Target, a LuxR family transcriptional regulator from Actinomycetes: MRRKTSLTALARHELEHAMSAASGRSAATVQGGHDRMLRQTVIGIRAGESLKVGESPSEATLQVLTGRVILHSGGRQSPGWIGDLLIVPDAPHSLEAVENSAVLLTVAKRMPALPDLVLAAASDAGLQ

Starting antibody Fv (heavy chain H: and light chain L:, each numbered sequentially; target residues carry no prefix): VH: EVTLKESGPALVKPTQTLTLTCTFSGFSLSDKGMDVGWIRQPPGKALEWLANIYSSNYKFYNPSLKNRLTISKDTSKNQVVLTMTNMDPVDTATYYCARLDQGYFDVWGQGTMVTVSS VL: DIQMTQSPSSLSASVGDRVTITCLASEDISNYLAWYQQKPGKAPKLLIYAASKLQSGVPSRFSGSGSGTDYTLTISSLQPEDFATYYCQQSRGFTATFGGGTKVEIK

A model of the two together, with the target as the first chain:
């Protein structure tokens, strides 16, 4: 099922839920699944709340959809606001909302070692 | 209805420190907190942003004045305090506090005039 | 450090005129722009936020437009109570900058 998703509408929705949630956070996965390498999640974050986004080993980015955030890692602070793309380090980090915020988290799962290339090679091995 | 009111001295001598207080009313203290900014306006001149403080306790300052400004909050008194050091006659202005909402100042105090002279 | 250049610095207009005021940002501010009205001896009043969204209680003759670095406030039919000074303000990031103001005077 291919669908268009309004990130603007989803950001508003998740932020509204985050503001009433006990954790101060709410998330909805827009794209992803068991067999997919790309995962995209909209996360609403109430002002003053922090969370860890993405886990090692992975590559991840945060696109700020609304609000103002700070990404903390290794004693560094990387600020972000609407229109910014933040690179999530493959290291301990936290994302903190300076004001009520919503972000699009994109995670690229690392490709498994050569066993998946063996599936492509097994397709070739049909010559055997 | 949320209202804000500035208080502080009307007259300050050069080199002295100015302390201004913004007091809120009509707001529930227990709910979400309030984001607040300070803006000044010299007589007949444009508005100049000074500082913001967020309910998250993050603080941000006008870069040209950052070494002279301190903003803090006293949630028990429903107050925000701005301190500005080393006052000079060019700092003569009306000082406003305002509620900050997503970077915009949607509710303003009436302002307090501060004159800096010997 | 984002600078805002507001023009014109003043203008004269008659009741019923269409008035436009322009702000130029020194860099992209991604629609993080507000417009304020200030009458003599009074605090500013928010008119427009997020470049184009009308604040509650503000008459619909006020509108905001633009994107990137170029923004415009329009008053479609000037009323007697609209003679005031208007300011733009950017809020991209964690700092704010006001424009120099535009005084709208009765012709």
């Amino acid at each position: 099922m291919r669908r268009k998703t309004s990130l603007t509408a989803l950001a508003r929705h998740e932020l509204e839920h985050a503001m009433s949630a006990a954790s101060g956070r709410s998330a909805a996965t827009v794209q992803g699944g068991h067999d997919r390498m790309l995962r995209q999640t909209v996360i609403g974050i109430r002002a003053g709340e922090s969370l860890k986004v993405g886990e090692s080993p992975s590559e991840a980015t945060l696109q700020v959809l609304t609000g103002r955030v700070i990404l903390h890692s290794g004693g560094r602070q990387s600020p972000g606001w609407i229109g910014d793309l933040l690179i999530v380090p493959d290291a301990p980090h936290s994302l903190e909302a300076v004001e009520n915020s919503a972000v699009l988290l994109t995670v690229a799962k690392r490709m498994p070692a050569l066993p998946d290339l063996v599936l492509a090679a097994a397709s070739d091995a049909g010559l055997q | 209805e949320v209202t804000l009111k500035e208080s502080g001295p009307a007259l300050v001598k050069p080199t002295q420190t100015l302390t201004l207080t913004c007091t809120f009313s009509g707001f529930s203290l227990s709910d979400k907190g309030m984001d607040v900014g300070w803006i000044r306006q010299p007589p007949g001149k444009a508005l100049e942003w000074l500082a913001n403080i967020y309910s998250s306790n993050y603080k941000f300052y006008n870069p040209s004045l950052k070494n002279r400004l301190t903003i803090s909050k006293d949630t028990s008194k429903n107050q925000v305090v701005l301190t500005m050091t080393n006052m000079d006659p060019v700092d003569t202005a009306t000082y406003y506090c305002a509620r900050l909402d997503q970077g915009y100042f949607d509710v303003w105090g009436q302002g307090t005039m501060v004159t800096v002279s010997s | 450090d984002i600078q805002m250049t507001q023009s014109p610095s003043s203008l004269s207009a008659s009741v019923g005129d269409r008035v436009t005021i322009t702000c130029l940002a020194s860099e992209d501010i991604s629609n993080y722009l507000a417009w304020y009205q200030q009458k003599p001896g009074k605090a500013p009043k928010l008119l427009i936020y997020a470049a184009s969204k009308l604040q509650s209680g503000v008459p619909s003759r006020f509108s905001g437009s633009g994107s990137g670095t170029d923004y415009t406030l329009t008053i479609s039919s000037l009323q007697p109570e609209d003679f005031a000074t208007y300011y733009c303000q950017q809020s991209r990031g964690f700092t704010a900058t006001f424009g120099g103001g535009t005084k709208v005077e009765i012709k």

All structures and binding outcomes below were computed, not measured.

## Round 1: L:Phe94Trp

L:Phe94Trp, in CDR-L3, was predicted to diminish binding relative to the starting design, which remained the incumbent. The phenylalanine had lain against Arg68, Pro79, Trp81 and Val98 of the target. The variant could not be placed reliably, so no contacts explained why the larger ring fared worse in this background.

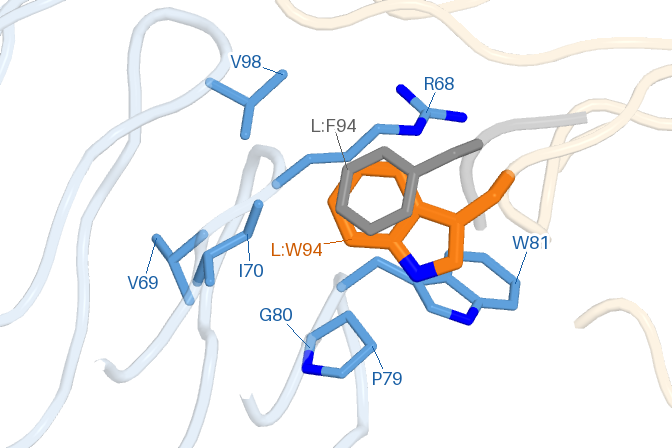
L:Phe94Trp, with the old side chain gray, the new one orange and target residues, including Arg68, Pro79, Trp81 and Val98, blue. Here and below, any dashes link polar atoms that lie close in one sampled model; the text counts only contacts that most of the models share.

## Round 2: H:Ser56Asp and L:Phe94Val

Pairing H:Ser56Asp in CDR-H2 with L:Phe94Val was computed to be unfavorable. H:Ser56 had hydrogen-bonded to the Val98 backbone, and the variant's binding mode was uncertain. Aspartate lacks serine's hydroxyl donor and valine covers less surface than phenylalanine, so either edit could have been responsible. Neither was kept.

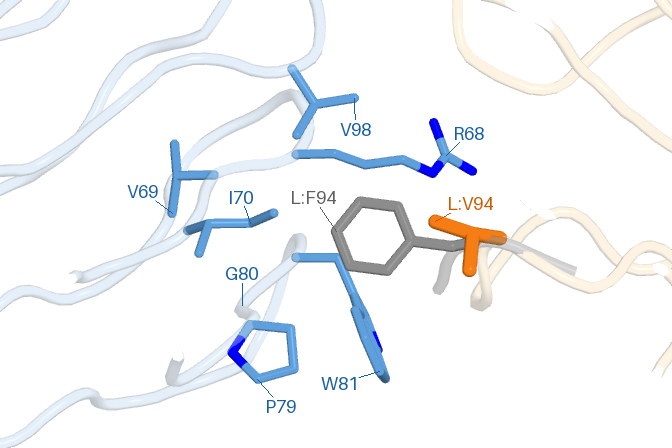
L:Phe94Val, overlaid on the incumbent's pose, with Arg68, Pro79, Trp81 and Val98.

## Round 3: H:Gln102Met and L:Phe94Trp

With H:Gln102Met in CDR-H3 and L:Phe94Trp together, predicted affinity was lower, and the incumbent stood. The glutamine had only grazed Arg68 and Glu99. No dependable pose emerged, and the effect of the nonpolar methionine could not be separated from that of the tryptophan.

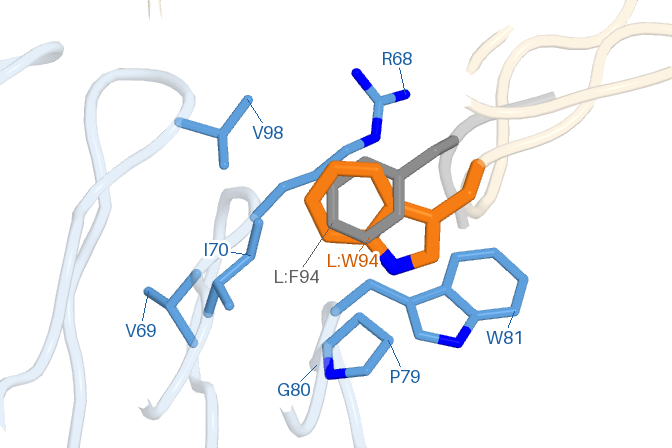
L:Phe94Trp among Arg68, Pro79, Trp81 and Val98.

## Round 4: H:Tyr58Phe

The CDR-H2 edit H:Tyr58Phe gave a predicted loss and was dropped. Tyrosine had rested against Ile70, Glu96 and Val98 while hydrogen-bonding to His72 and Glu96. Because phenylalanine lacks only the hydroxyl, that group probably mattered here, although the variant's own contacts were unresolved.

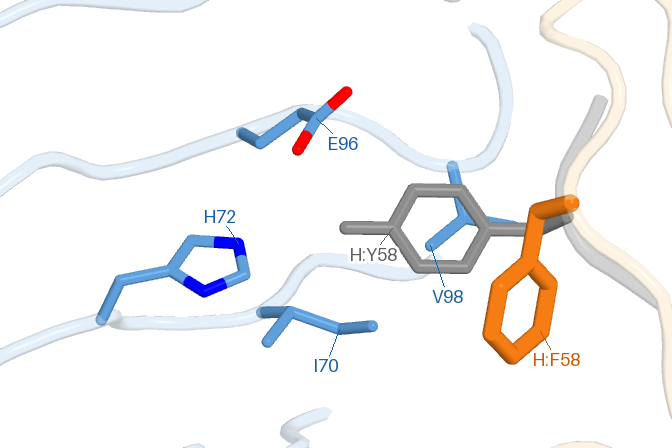
H:Tyr58Phe, superimposed on the incumbent's pose, with Ile70, His72, Glu96 and Val98.

## Round 5: L:Tyr32Asn

Predicted affinity was essentially unchanged by L:Tyr32Asn in CDR-L1, and the incumbent was retained. Tyrosine had packed against Ile82, which the shorter asparagine scarcely reached. Elsewhere, H:Gln102 gained a hydrogen bond to Thr66 and H:Tyr58 lost its bond to His72. These shifts may have balanced, or the ring may have contributed little.

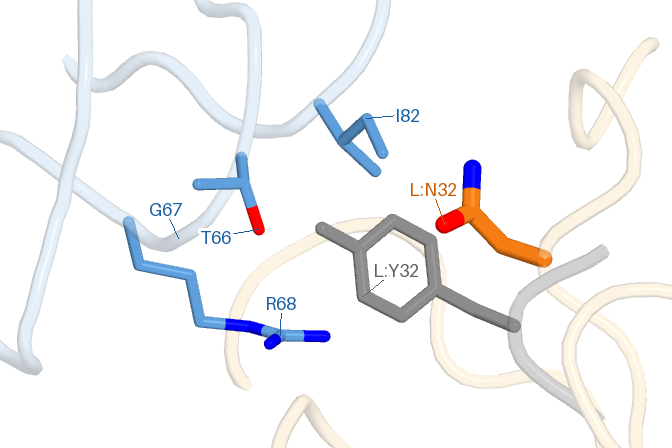
L:Tyr32Asn beside Thr66, Gly67, Arg68 and Ile82.

## Round 6: L:Arg92Ile

L:Arg92Ile, in CDR-L3, was expected to reduce affinity and was not adopted. Arginine had lain against Trp81 and formed a salt bridge with Asp84. The variant had no trustworthy placement, but a short, branched, neutral side chain plausibly made a poor substitute for arginine's reach and charge.

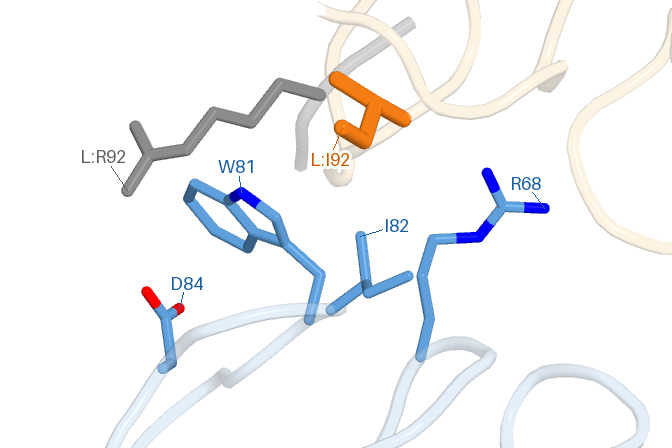
L:Arg92Ile with Arg68, Trp81, Ile82 and Asp84.

## Round 7: H:Ser56Ile

H:Ser56Ile was computed to be unfavorable, so serine stayed. An isoleucine side chain cannot reproduce the hydrogen bond to the Val98 backbone, and its position on the target was poorly defined. The result suggested a preference for a small, polar residue.

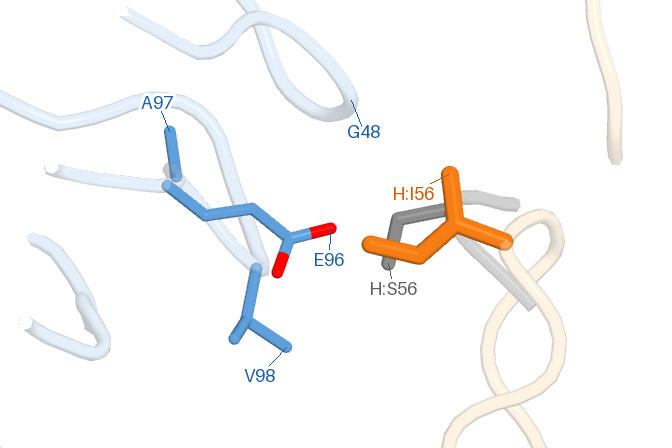
H:Ser56Ile near Gly48, Glu96, Ala97 and Val98.

## Round 8: L:Ser30Arg

A predicted loss followed L:Ser30Arg in CDR-L1, leaving the incumbent in place. Serine had made no persistent contact with the target, and the arginine variant yielded no reliable complex. The contacts therefore did not explain the cost of this long, cationic side chain.

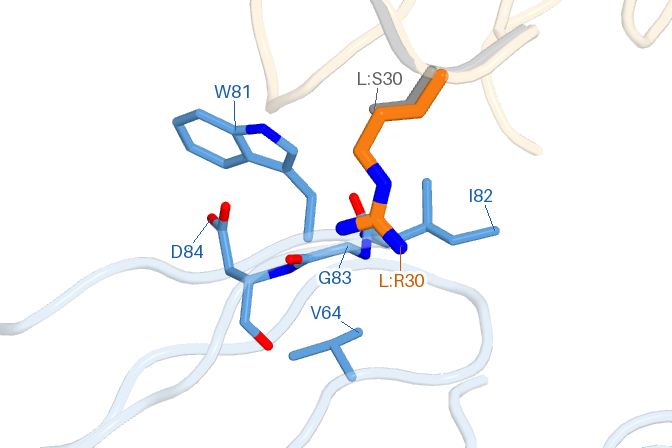
L:Ser30Arg, overlaid on the incumbent's pose, with Val64, Trp81, Ile82 and Asp84.

## Round 9: H:Tyr58Thr and L:Ser91Val

H:Tyr58Thr and the CDR-L3 edit L:Ser91Val were together predicted to diminish binding, and both were discarded. Threonine removed the ring that had covered Ile70, Glu96 and Val98. L:Ser91 had hydrogen-bonded to Arg68 through its backbone, which a branched valine might have displaced. The new pose was uncertain, and neither edit was tested alone.

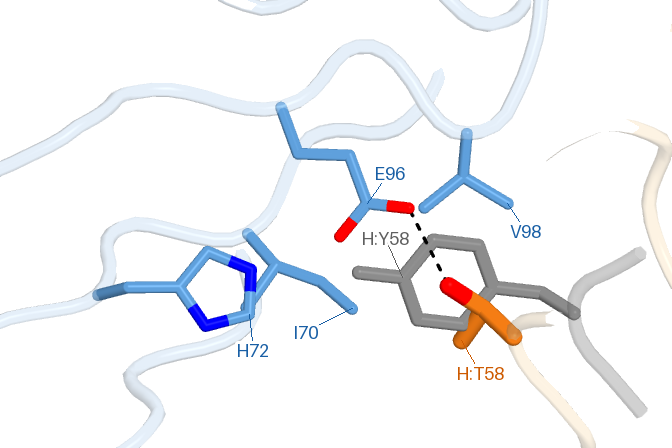
H:Tyr58Thr with Ile70, His72, Glu96 and Val98.

## Round 10: L:Ser30Phe

L:Ser30Phe was predicted to boost binding, and this variant became the incumbent. Where serine had made no lasting contact, phenylalanine settled against Ile82. That nonpolar side chain may have suited an aromatic ring better than the arginine of round 8.

Other contacts also shifted and could have contributed. H:Tyr58 met Gln77, H:Gln102 packed against Glu99, and L:Tyr32 hydrogen-bonded to Thr66. Meanwhile, Val98 lost its packing with H:Tyr58 and its backbone bond to H:Ser56.

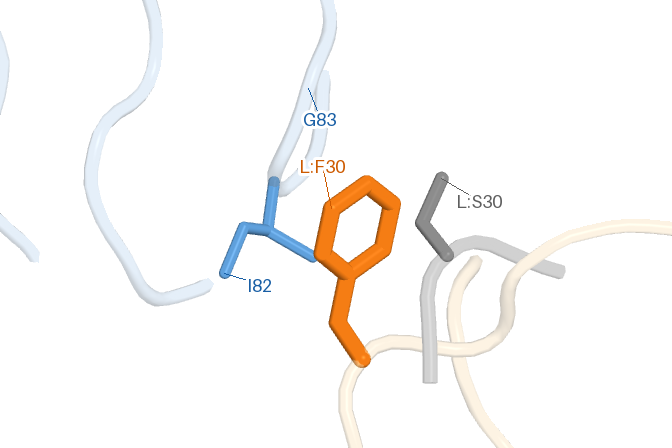
L:Ser30Phe beside Ile82 and Gly83.

## Round 11: H:Phe60Val and L:Phe94Trp

With H:Phe60Val in CDR-H2 and L:Phe94Trp, predicted affinity was higher, and both edits joined L:Ser30Phe in the incumbent. H:Phe60 had leaned on Pro79, whereas valine made no stable target contact. The tryptophan kept its predecessor's contacts with Arg68, Pro79 and Val98, gave up Trp81, and reached Val69, Ile70 and Gly80. H:Tyr58 now touched Pro79, and H:Lys32 gained packing against Gly48 and a salt bridge with Glu49. L:Phe30 left Ile82, and L:Tyr32 lost hydrogen bonds to Thr66 and the Gly67 backbone.

The same tryptophan had accompanied predicted losses in rounds 1 and 3. Since H:Phe60 and L:Phe94 had both contacted Pro79, shrinking one may have made room to enlarge the other. However, H:Phe60Val was never tried alone and L:Phe30 was now present, so neither edit could be credited separately.

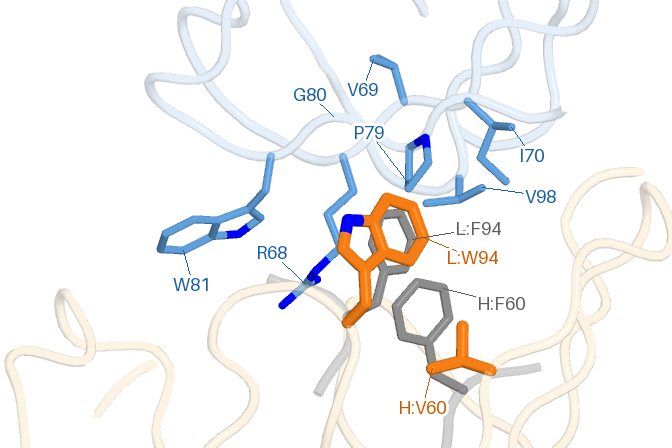
L:Phe94Trp and H:Phe60Val with Arg68, Val69, Ile70, Pro79, Gly80, Trp81 and Val98.

## Round 12: H:Gly103Gln

H:Gly103Gln, in CDR-H3, was computed to be roughly neutral and was not carried forward. Glutamine packed against Arg68, which glycine had merely brushed, and H:Gln102 gained a hydrogen bond to the Asn100 backbone. L:Tyr32 lost contact with Arg68, as did L:Trp94 with Gly80, perhaps cancelling those additions.

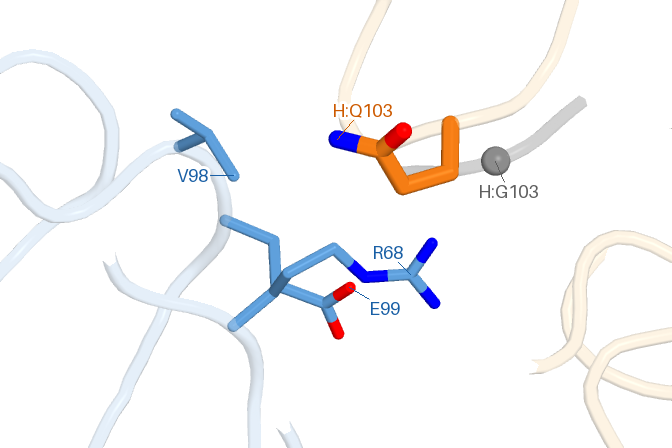
H:Gly103Gln near Arg68, Val98 and Glu99.

## Round 13: L:Arg92Ile

Repeated on the current incumbent, L:Arg92Ile produced a large predicted loss and was rejected. In this background arginine had packed against Trp81 without the Asp84 salt bridge, and the variant again lacked a credible pose. The contact common to rounds 6 and 13 was thus Trp81, suggesting that arginine's fit against the indole mattered even without the charge pair.

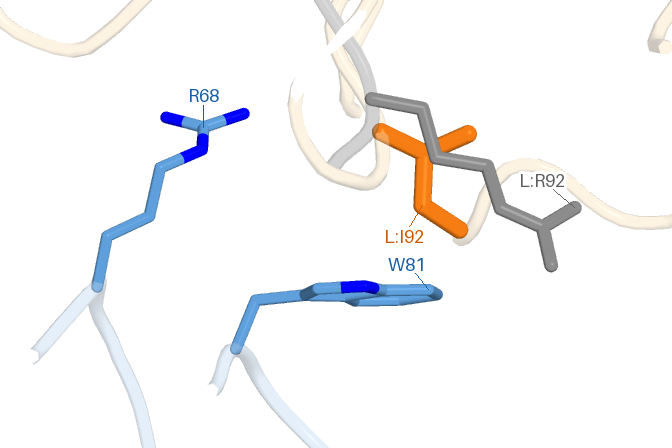
L:Arg92Ile with Arg68 and Trp81.

## Round 14: H:Asp35His

The CDR-H1 edit H:Asp35His was expected to enhance affinity and entered the incumbent. Aspartate had hardly reached Val98, whereas histidine packed against it and hydrogen-bonded to its backbone. H:Ser55 also gained a hydrogen bond to Glu96. An imidazole ring, able both to cover a nonpolar side chain and to donate a hydrogen bond, probably suited this site better than a carboxylate.

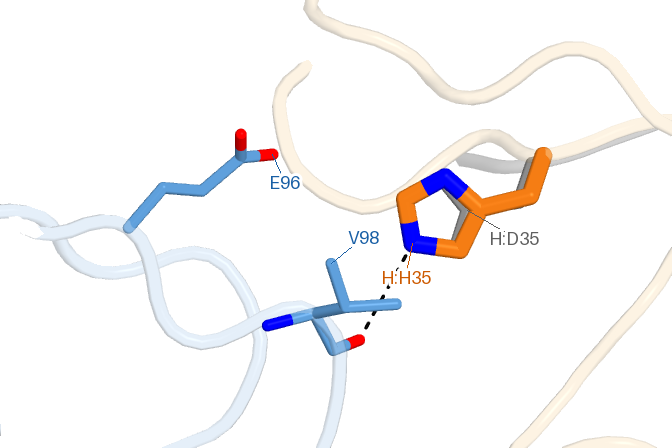
H:Asp35His beside Glu96 and Val98.

## Final design and target preferences

The best design of the series carried H:Asp35His, H:Phe60Val, L:Ser30Phe and L:Phe94Trp. Its predicted affinity was far higher than that of the start, although its interface was modelled with only moderate confidence.

Final sequence: VH: EVTLKESGPALVKPTQTLTLTCTFSGFSLSDKGMHVGWIRQPPGKALEWLANIYSSNYKVYNPSLKNRLTISKDTSKNQVVLTMTNMDPVDTATYYCARLDQGYFDVWGQGTMVTVSS VL: DIQMTQSPSSLSASVGDRVTITCLASEDIFNYLAWYQQKPGKAPKLLIYAASKLQSGVPSRFSGSGSGTDYTLTISSLQPEDFATYYCQQSRGWTATFGGGTKVEIK

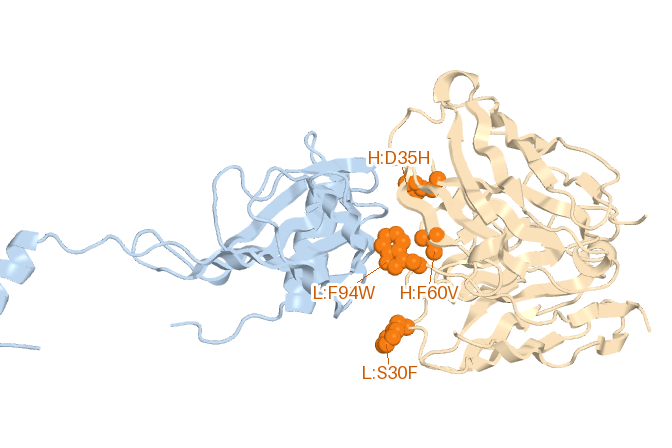
The final complex, with the target pale blue, the binder pale orange and side chains that differ from the start as orange spheres.

The predictions favored aromatic side chains over the target's strands and the neighboring Val98. L:Trp94 spanned Arg68 to Ile70, Pro79, Gly80 and Val98, but was favored only alongside the small H:Val60 in a design carrying L:Phe30. H:Tyr58 covered Ile70, Gln77 and Pro79, while H:His35 and H:Tyr54 met Val98. At L:30, phenylalanine was preferred to serine or arginine, although its Ile82 contact did not persist.

Around these rings, the favored design placed L:Arg92 against Trp81, H:Lys32 opposite Glu49, and the small hydroxyl residues H:Ser55 and H:Ser56 at Glu96. The backbones of L:Ser91 and L:Gly93 held Arg68.

The predictions argued against isoleucine at L:92 or H:56, arginine at L:30, removal of the H:Tyr58 hydroxyl, and tryptophan at L:94 on its own. Asparagine at L:32 and glutamine at H:103 offered no predicted gain.